Biochemist: The design is an 89-residue minibinder against phosphopantetheine adenylyltransferase from Betaproteobacteria.

The target sequence is: MIDKIIYPGSFDPITKGHEDIINQLQNLASVVIVAVAKDNDKNSLYSIDQRLNLLKELYQNHANIEVISYSGLTVDLAKKNNVSVIARGLRNEIDFAYERDLSDMNQKIDENIRTIFFQSDPALRSISSSLVRQLIHLNKDFSPFLSKKITNLINAWR

The starting binder is: MYSEELEKFLEQLPEKARELVKEAYDIAMILQKARGRPALIIIQAKNKKGGVYVVAVDVQITEDGKRLVVKIILDDGEEIKTLEIEIPR

Structure prediction before any mutation:
Amino acid sequence: MIDKIIYPGSFDPITKGHEDIINQLQNLASVVIVAVAKDNDKNSLYSIDQRLNLLKELYQNHANIEVISYSGLTVDLAKKNNVSVIARGLRNEIDFAYERDLSDMNQKIDENIRTIFFQSDPALRSISSSLVRQLIHLNKDFSPFLSKKITNLINAWR
Amino acid sequence: MYSEELEKFLEQLPEKARELVKEAYDIAMILQKARGRPALIIIQAKNKKGGVYVVAVDVQITEDGKRLVVKIILDDGEEIKTLEIEIPR
């Protein structure tokens, strides 16, 4: 059992894919820190406060899930919170050779911090916030890609 | 807990690499058991020589559903070590 895991992302908005990864992390860690990145807020569909609200509505009754915002590098966030594990989702099907060539290997990796990559359930792997944002912009049905609670909150904002 | 094959594989590894392989394996097994599905876990961590360890553990379920096929890959930046084992589910 890992003590604490940080799961960083934009969550713009949080999708069923993100929720699946958070569910996996709850099996592995005493505390899951869902960390919402502020760095690209002006280019996001939803403000930092909106994105935080969606997450808090989902997880307010989950004592082992903490929702925070942050700026800067995820390794610095991990150090600040005394966390040695950063969780990341796999964006595409991973070939082990391709992982060595990813640009995030050029990031400063602290000797005491490790990154663990998680795959969404097969049925959820095609879901992306980018696709969801496109559907919202086009006023098309995005409800299959978001949990019911999130869909209702977003529709209430329209 | 660990099969004889896995124990032999671990024994040849430096301590940090051994710990990472154990962690990836244990996580993959926990998730496979909790979710009843295949699991893939990849861990990246810095090694002291300025490179990166990459560990991958892929757990698949056999066609009859009774056994697991576990593939382990450790890349220490210089060579790739692999193990494939089949264990009871």

How does it sit on the target?

Structural biologist: Mostly through its first strand and second helix. Binder I42 and Q44 form backbone hydrogen bonds with target F117 and T115, pairing strand with strand, while binder I41 and I43 rest against target F118 and I116. From the helix, I27, I30 and L31 gather around target L28, with L31 also reaching target Q24 and F118. Salt bridges flank this patch: binder E23 with target R114, binder R35 with target D20 and D121, and binder R37 with that same D121. All the structures and binding effects here are computed, and it would take experiments to confirm them.

Biochemist: Each step changes the best design so far, the parent sequence. What happens with L40Y+Q44D?

Structural biologist: Both sit on the binder's first strand, where L40 touches target L90, and Q44 lies against target F117 while pairing with T115. Together the swaps are predicted to diminish binding, so the parent sequence stands. Y40 meets target Q119, and D44 keeps the old contacts while adding hydrogen bonds to target S103 and Q107. However, binder E23 and I43 lose their packing against target R114, and binder K46 leaves target I109. Those losses may outweigh the gains, though neither swap can be blamed alone.

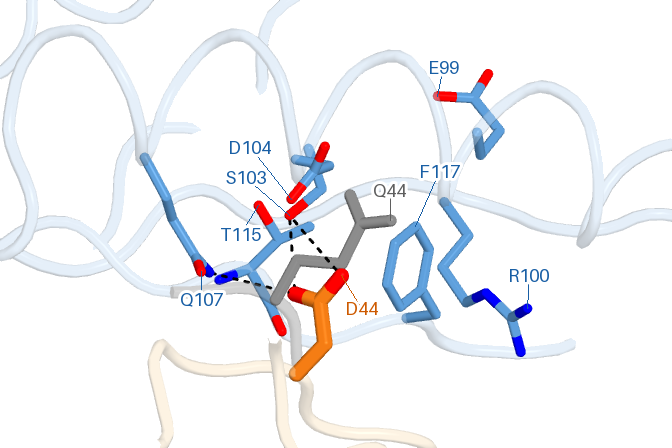
Q44D is shown with the old side chain gray, the new one orange, and target residues including S103, Q107, T115 and F117 blue. The close-ups each come from a single predicted structure, whose polar contacts are dashed; a bond that most other predictions lack is treated as absent in the text.

Biochemist: What about A34L+I87V?

Structural biologist: Binder A34, on the second helix, only grazes target N27, and I87, on the fourth strand, has no lasting contact with the target. This step is predicted to boost binding, and both swaps enter the parent sequence. L34 now settles against N27, while V87 stays out of the interface. The longer leucine plausibly fills space that alanine leaves open, but its effect is not separated from that of I87V.

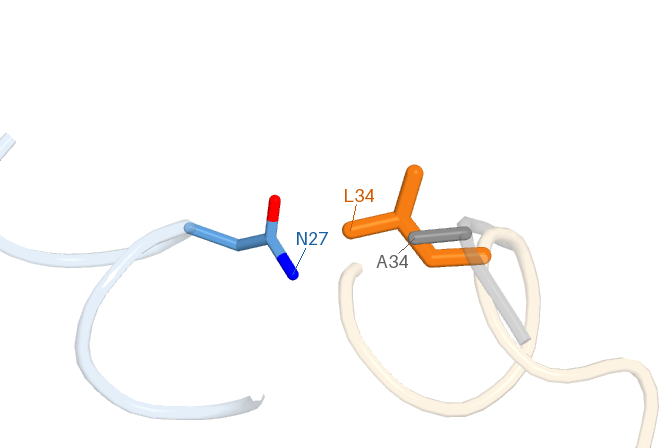
A34L is shown beside target N27.

Biochemist: How does L31H+K48L fare on that background?

Structural biologist: Binder L31 nestles among target Q24, L28 and F118, while K48, in a binder loop, only brushes target E111 in this parent. The pair is predicted to be harmful and is dropped. H31 keeps the same neighbours and adds a hydrogen bond to Q24, and L48 remains at the fringe of E111. A polar histidine may suit the greasy L28 and F118 surface less well than leucine does, although removing a positive charge near E111 could also matter.

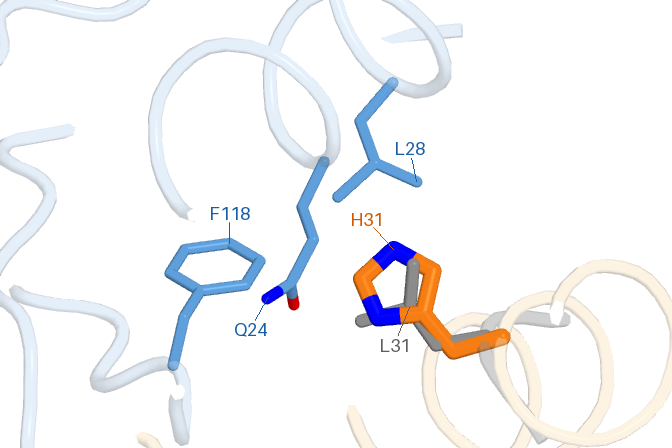
L31H appears among target Q24, L28 and F118.

Biochemist: And I80V by itself?

Structural biologist: I80 lies on the binder's fourth strand and does not consistently reach the target. Shortening it is predicted to leave binding about the same, so the parent sequence keeps isoleucine. Valine forms no regular contact either, which probably explains the indifference.

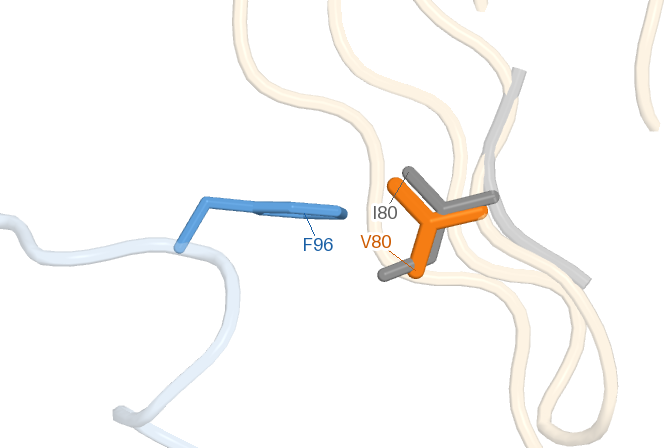
I80V is drawn with target F96.

Biochemist: What does R37M+L40F do?

Structural biologist: Binder R37, in the loop before the first strand, has its salt bridge to target D121, and in this parent L40 leans on target Q119. The combination is predicted to be harmless but no improvement, and it is not kept. M37 still touches D121 without the charge pairing, F40 stays against Q119, and binder Q44 and A45 gain backbone hydrogen bonds to target Q107. The salt bridge may be dispensable, or the other changes may offset its loss.

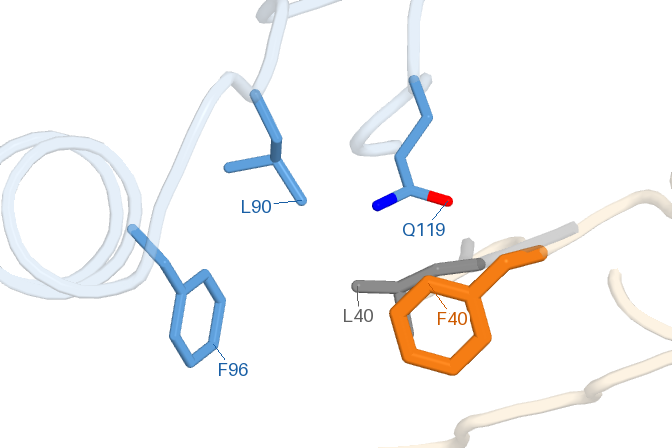
L40F is shown with target L90, F96 and Q119.

Biochemist: What comes of A56K?

Structural biologist: A56, on the binder's second strand, has no regular partner on the target. Lysine there is predicted to be helpful, and it joins A34L and I87V in the parent sequence. K56 forms a salt bridge with target E93. Since this is a lone swap, the gain belongs to it, probably because a long, positive side chain reaches an acidic group that alanine cannot.

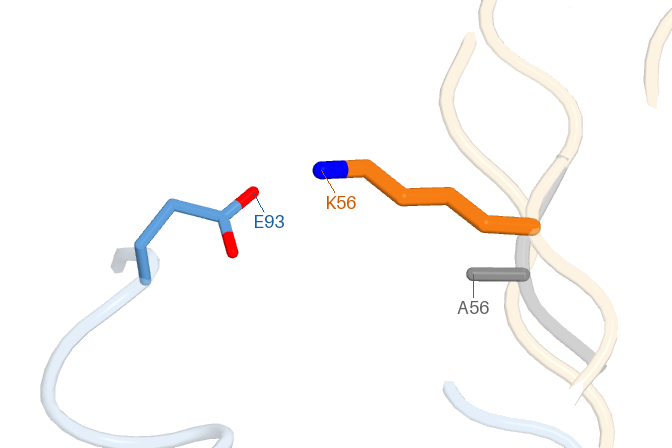
A56K appears beside target E93.

Biochemist: How about Q12S?

Structural biologist: Q12 sits on the binder's first helix, outside the interface. Predicted binding hardly moves, and the swap is left behind. Serine does not engage the target either, so there seems to be little to gain or lose.

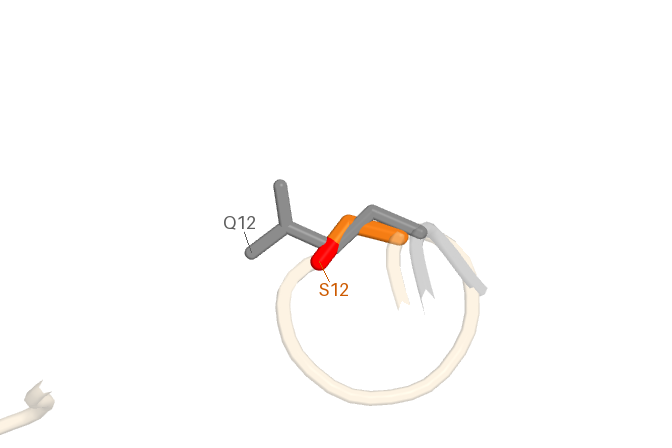
Q12S is shown with no target residue near enough to draw.

Biochemist: What happens with A39V+V52N?

Structural biologist: Binder A39, on the first strand, makes no sustained contact, and V52, on the second, just skims target D104. The step is predicted to be neutral, so the parent sequence stays. V39 finds no partner, but N52 hydrogen-bonds to D104. Binder Q44 also gains a hydrogen bond to the backbone of target R100, while binder K16 loses its bond to the backbone of target E111. This may amount to an even trade of polar contacts.

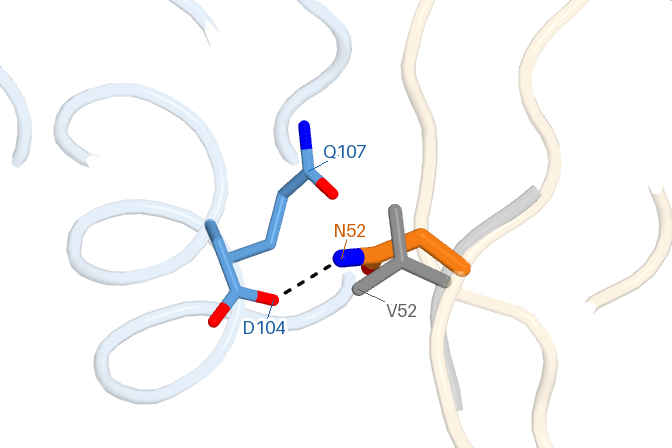
V52N is drawn with target D104 and Q107.

Biochemist: And A39V alone?

Structural biologist: Again the starting point is an alanine with no hold on the target. No real change in binding is predicted, and A39 remains. Valine generally suits strands, but here its extra bulk brings no new contact.

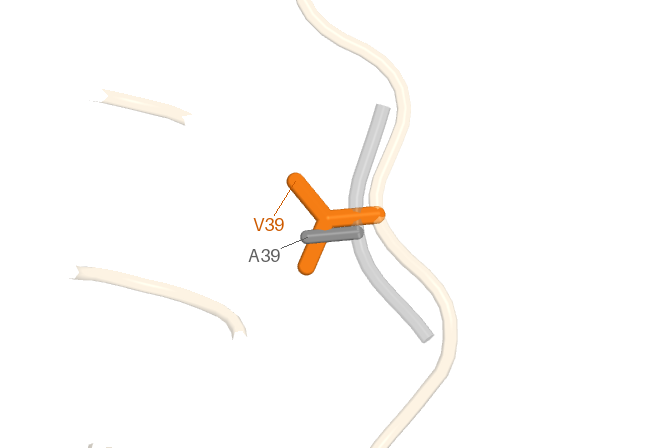
A39V appears without any target residue close enough to include.

Biochemist: What does L68N do?

Structural biologist: L68 belongs to the binder's third strand and is not part of the interface. The swap is predicted to be harmless, though it earns no place in the parent sequence. Asparagine also stays clear of the target, which may be why such a change in polarity goes unnoticed.

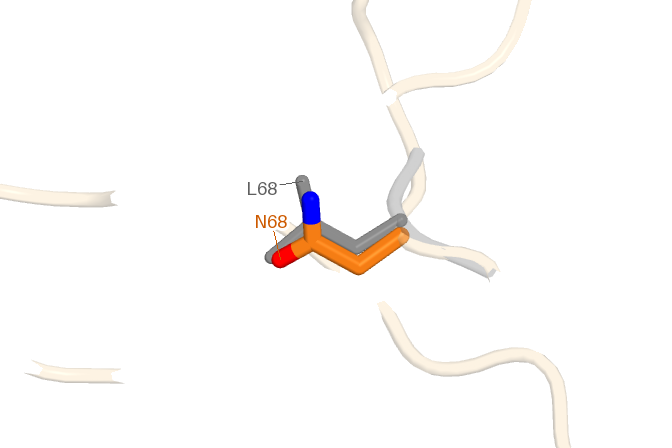
L68N is shown with no target residue in drawing range.

Biochemist: What about V52N on its own?

Structural biologist: The parent's valine has only its glancing contact with target D104. Binding is predicted to stay about level, so V52 is retained. The same exchange appears as with A39V+V52N: binder N52 bonds to target D104, binder Q44 bonds to target R100, and binder K16 lets go of target E111. That ties the rearrangement to V52N. A new hydrogen bond may also earn little because both partners must give up bonds to water.

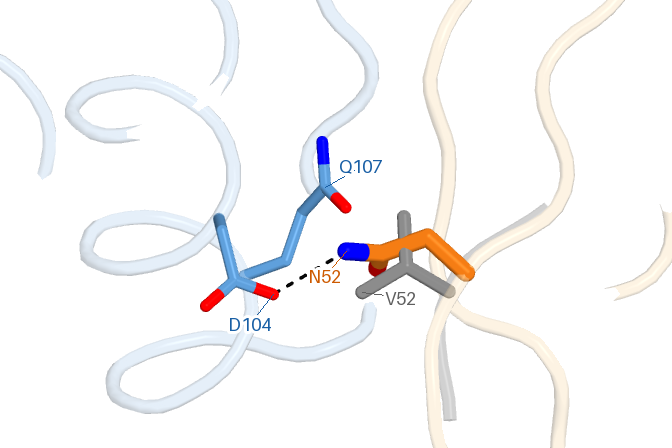
V52N appears beside target D104 and Q107.

Biochemist: How does V52N+I80V fare?

Structural biologist: Binder V52 is at the edge of target D104, and binder I80 has no stable contact. The prediction is essentially unchanged binding, and neither swap is adopted. N52 brings the same hydrogen bond gains and loss, while V80 adds nothing at the interface, consistent with how each behaves alone.

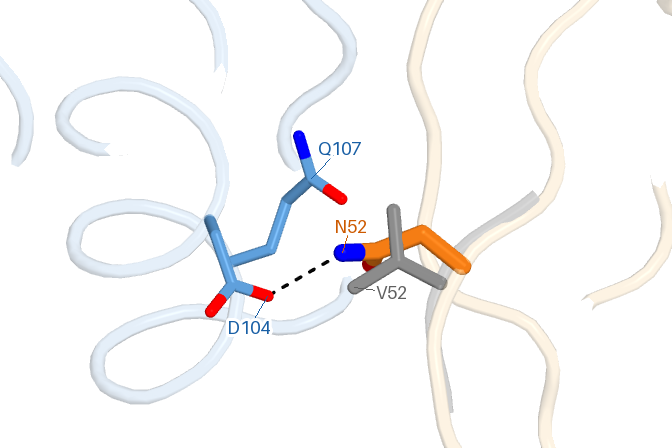
The V52N swap of this pair is shown with target D104 and Q107.

Biochemist: And V52N+L74M?

Structural biologist: Alongside the valine that skims target D104, this changes L74, a third-strand binder residue without a target partner. The pair is predicted to make little difference, leaving the parent sequence as it is. N52 repeats its exchange of hydrogen bonds, and methionine, though flexible, finds no lasting contact that might tip the balance.

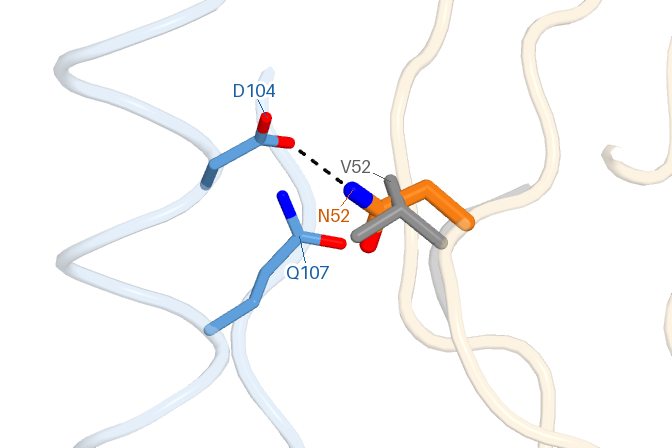
Target D104 and Q107 are drawn around V52N.

Biochemist: What happens with I30F?

Structural biologist: I30, on the binder's second helix, rests against target L28. Phenylalanine is predicted to be harmless, with no clear benefit, so isoleucine stays. F30 keeps the L28 contact and extends to target N27. The position appears to have room for a larger hydrophobic group, but touching more surface does not necessarily improve predicted binding.

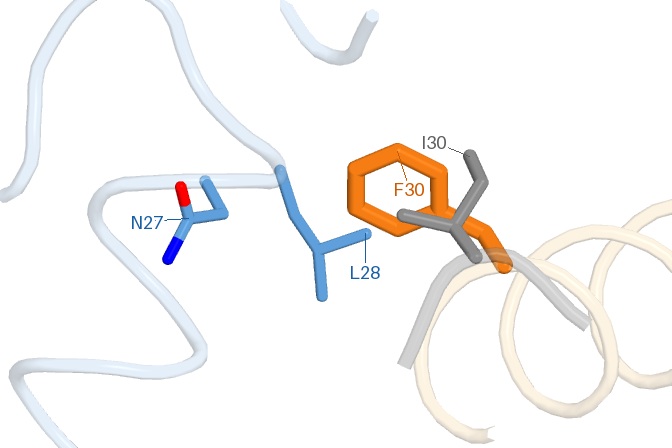
I30F is shown with target N27 and L28.

Biochemist: What about E23Y, on the same helix?

Structural biologist: Binder E23 lies along target R114 and forms a salt bridge with it. The swap is predicted to diminish binding and is set aside. Y23 touches target I2 and R114 but cannot pair charges. Binder E19 picks up a salt bridge to R114 and binder L20 moves into contact with it, while binder I43 and A45 lose theirs. The likely lesson is that E23 holds this arginine against the binder's first strand, and a bridge from elsewhere does not substitute.

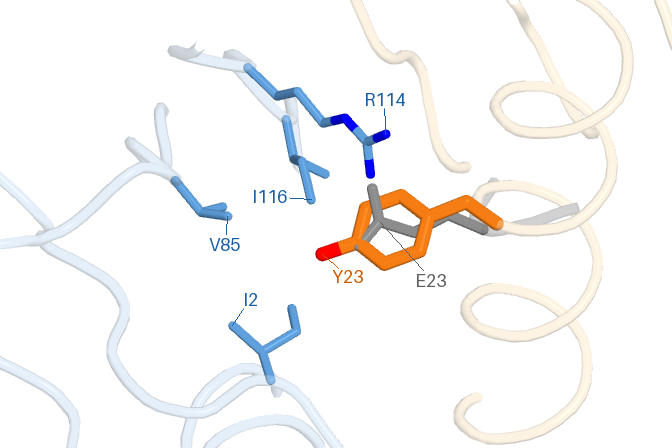
E23Y appears with target I2, V85, R114 and I116.

Biochemist: What does E15P+V52N do?

Structural biologist: E15, early in the binder's second helix, does not engage the target, and V52 lightly touches target D104. Predicted binding is much the same, so neither swap carries forward. P15 makes no contact, and N52 again bonds to D104, this time without the changes at binder Q44 and K16. Proline is often tolerated near the start of a helix, which may apply here.

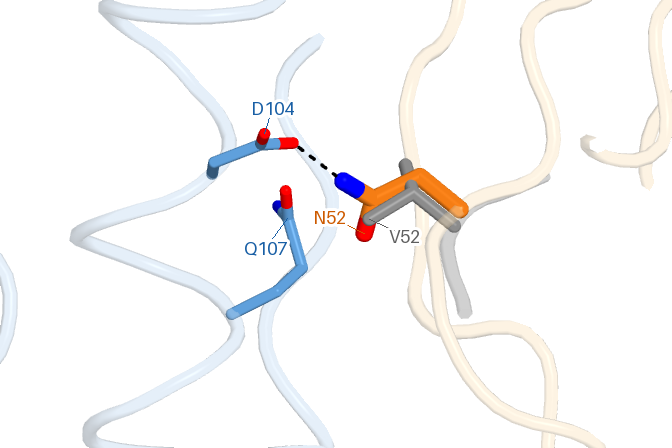
V52N is pictured next to target D104 and Q107.

Biochemist: And Q12S+V52N?

Structural biologist: Binder Q12 is away from the interface, and V52 has its marginal contact with target D104. This step is predicted to be neutral, and the parent sequence is unchanged. S12 stays uninvolved, N52 bonds to D104, and binder Q44 bonds to the backbone of target R100. Binder K16 keeps its bond here, so losing it cannot be the whole reason V52N brings no gain. The added bonds may simply be worth little.

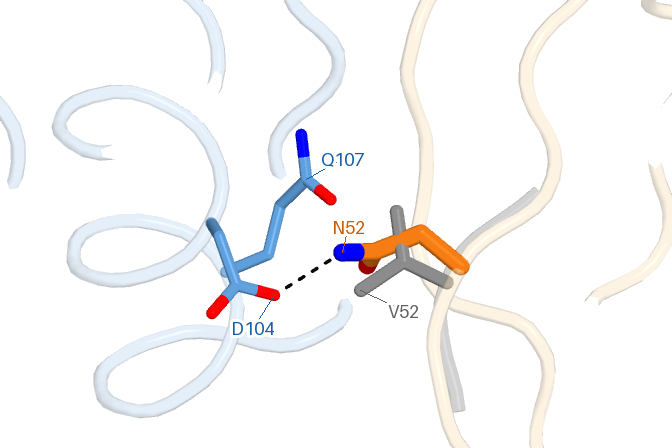
The close-up shows V52N with target D104 and Q107.

Biochemist: Which design comes out best overall?

Structural biologist: The one carrying A34L+A56K+I87V. It is predicted to bind better than the starting design, and its interface is modelled with confidence.

Its sequence is: MYSEELEKFLEQLPEKARELVKEAYDIAMILQKLRGRPALIIIQAKNKKGGVYVVKVDVQITEDGKRLVVKIILDDGEEIKTLEIEVPR

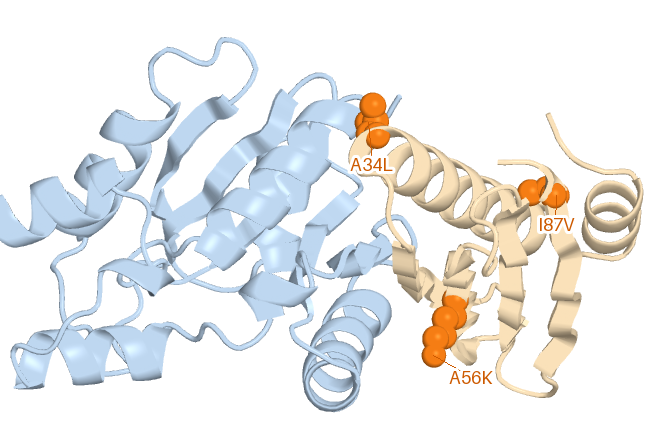
The whole final complex shows the target in pale blue and the binder in pale orange, with side chains that differ from the start as orange spheres.

Biochemist: So what does this target want from a binder?

Structural biologist: The predictions favor a binder strand, I41 through Q44, paired with target T115 and F117 and laying hydrophobic side chains over target I116, F117 and F118. Beside it, they favor nonpolar binder residues at 27, 30 and 31 around target L28, with either isoleucine or phenylalanine at 30. Leucine at 34 extends that surface to target N27, although its predicted benefit comes paired with I87V.

Around this core, they favor matched charges, especially binder glutamate at 23 for target R114 and lysine at 56 for target E93. Binder R35 and R37 also pair with target D20 and D121, though R37 looks replaceable, at least alongside L40F.

They argue against tyrosine at 23 and against the combinations L31H+K48L and L40Y+Q44D, even though each creates new contacts. They offer little reward for a hydrogen bond from binder position 52 to target D104, or for the lone swaps outside the interface.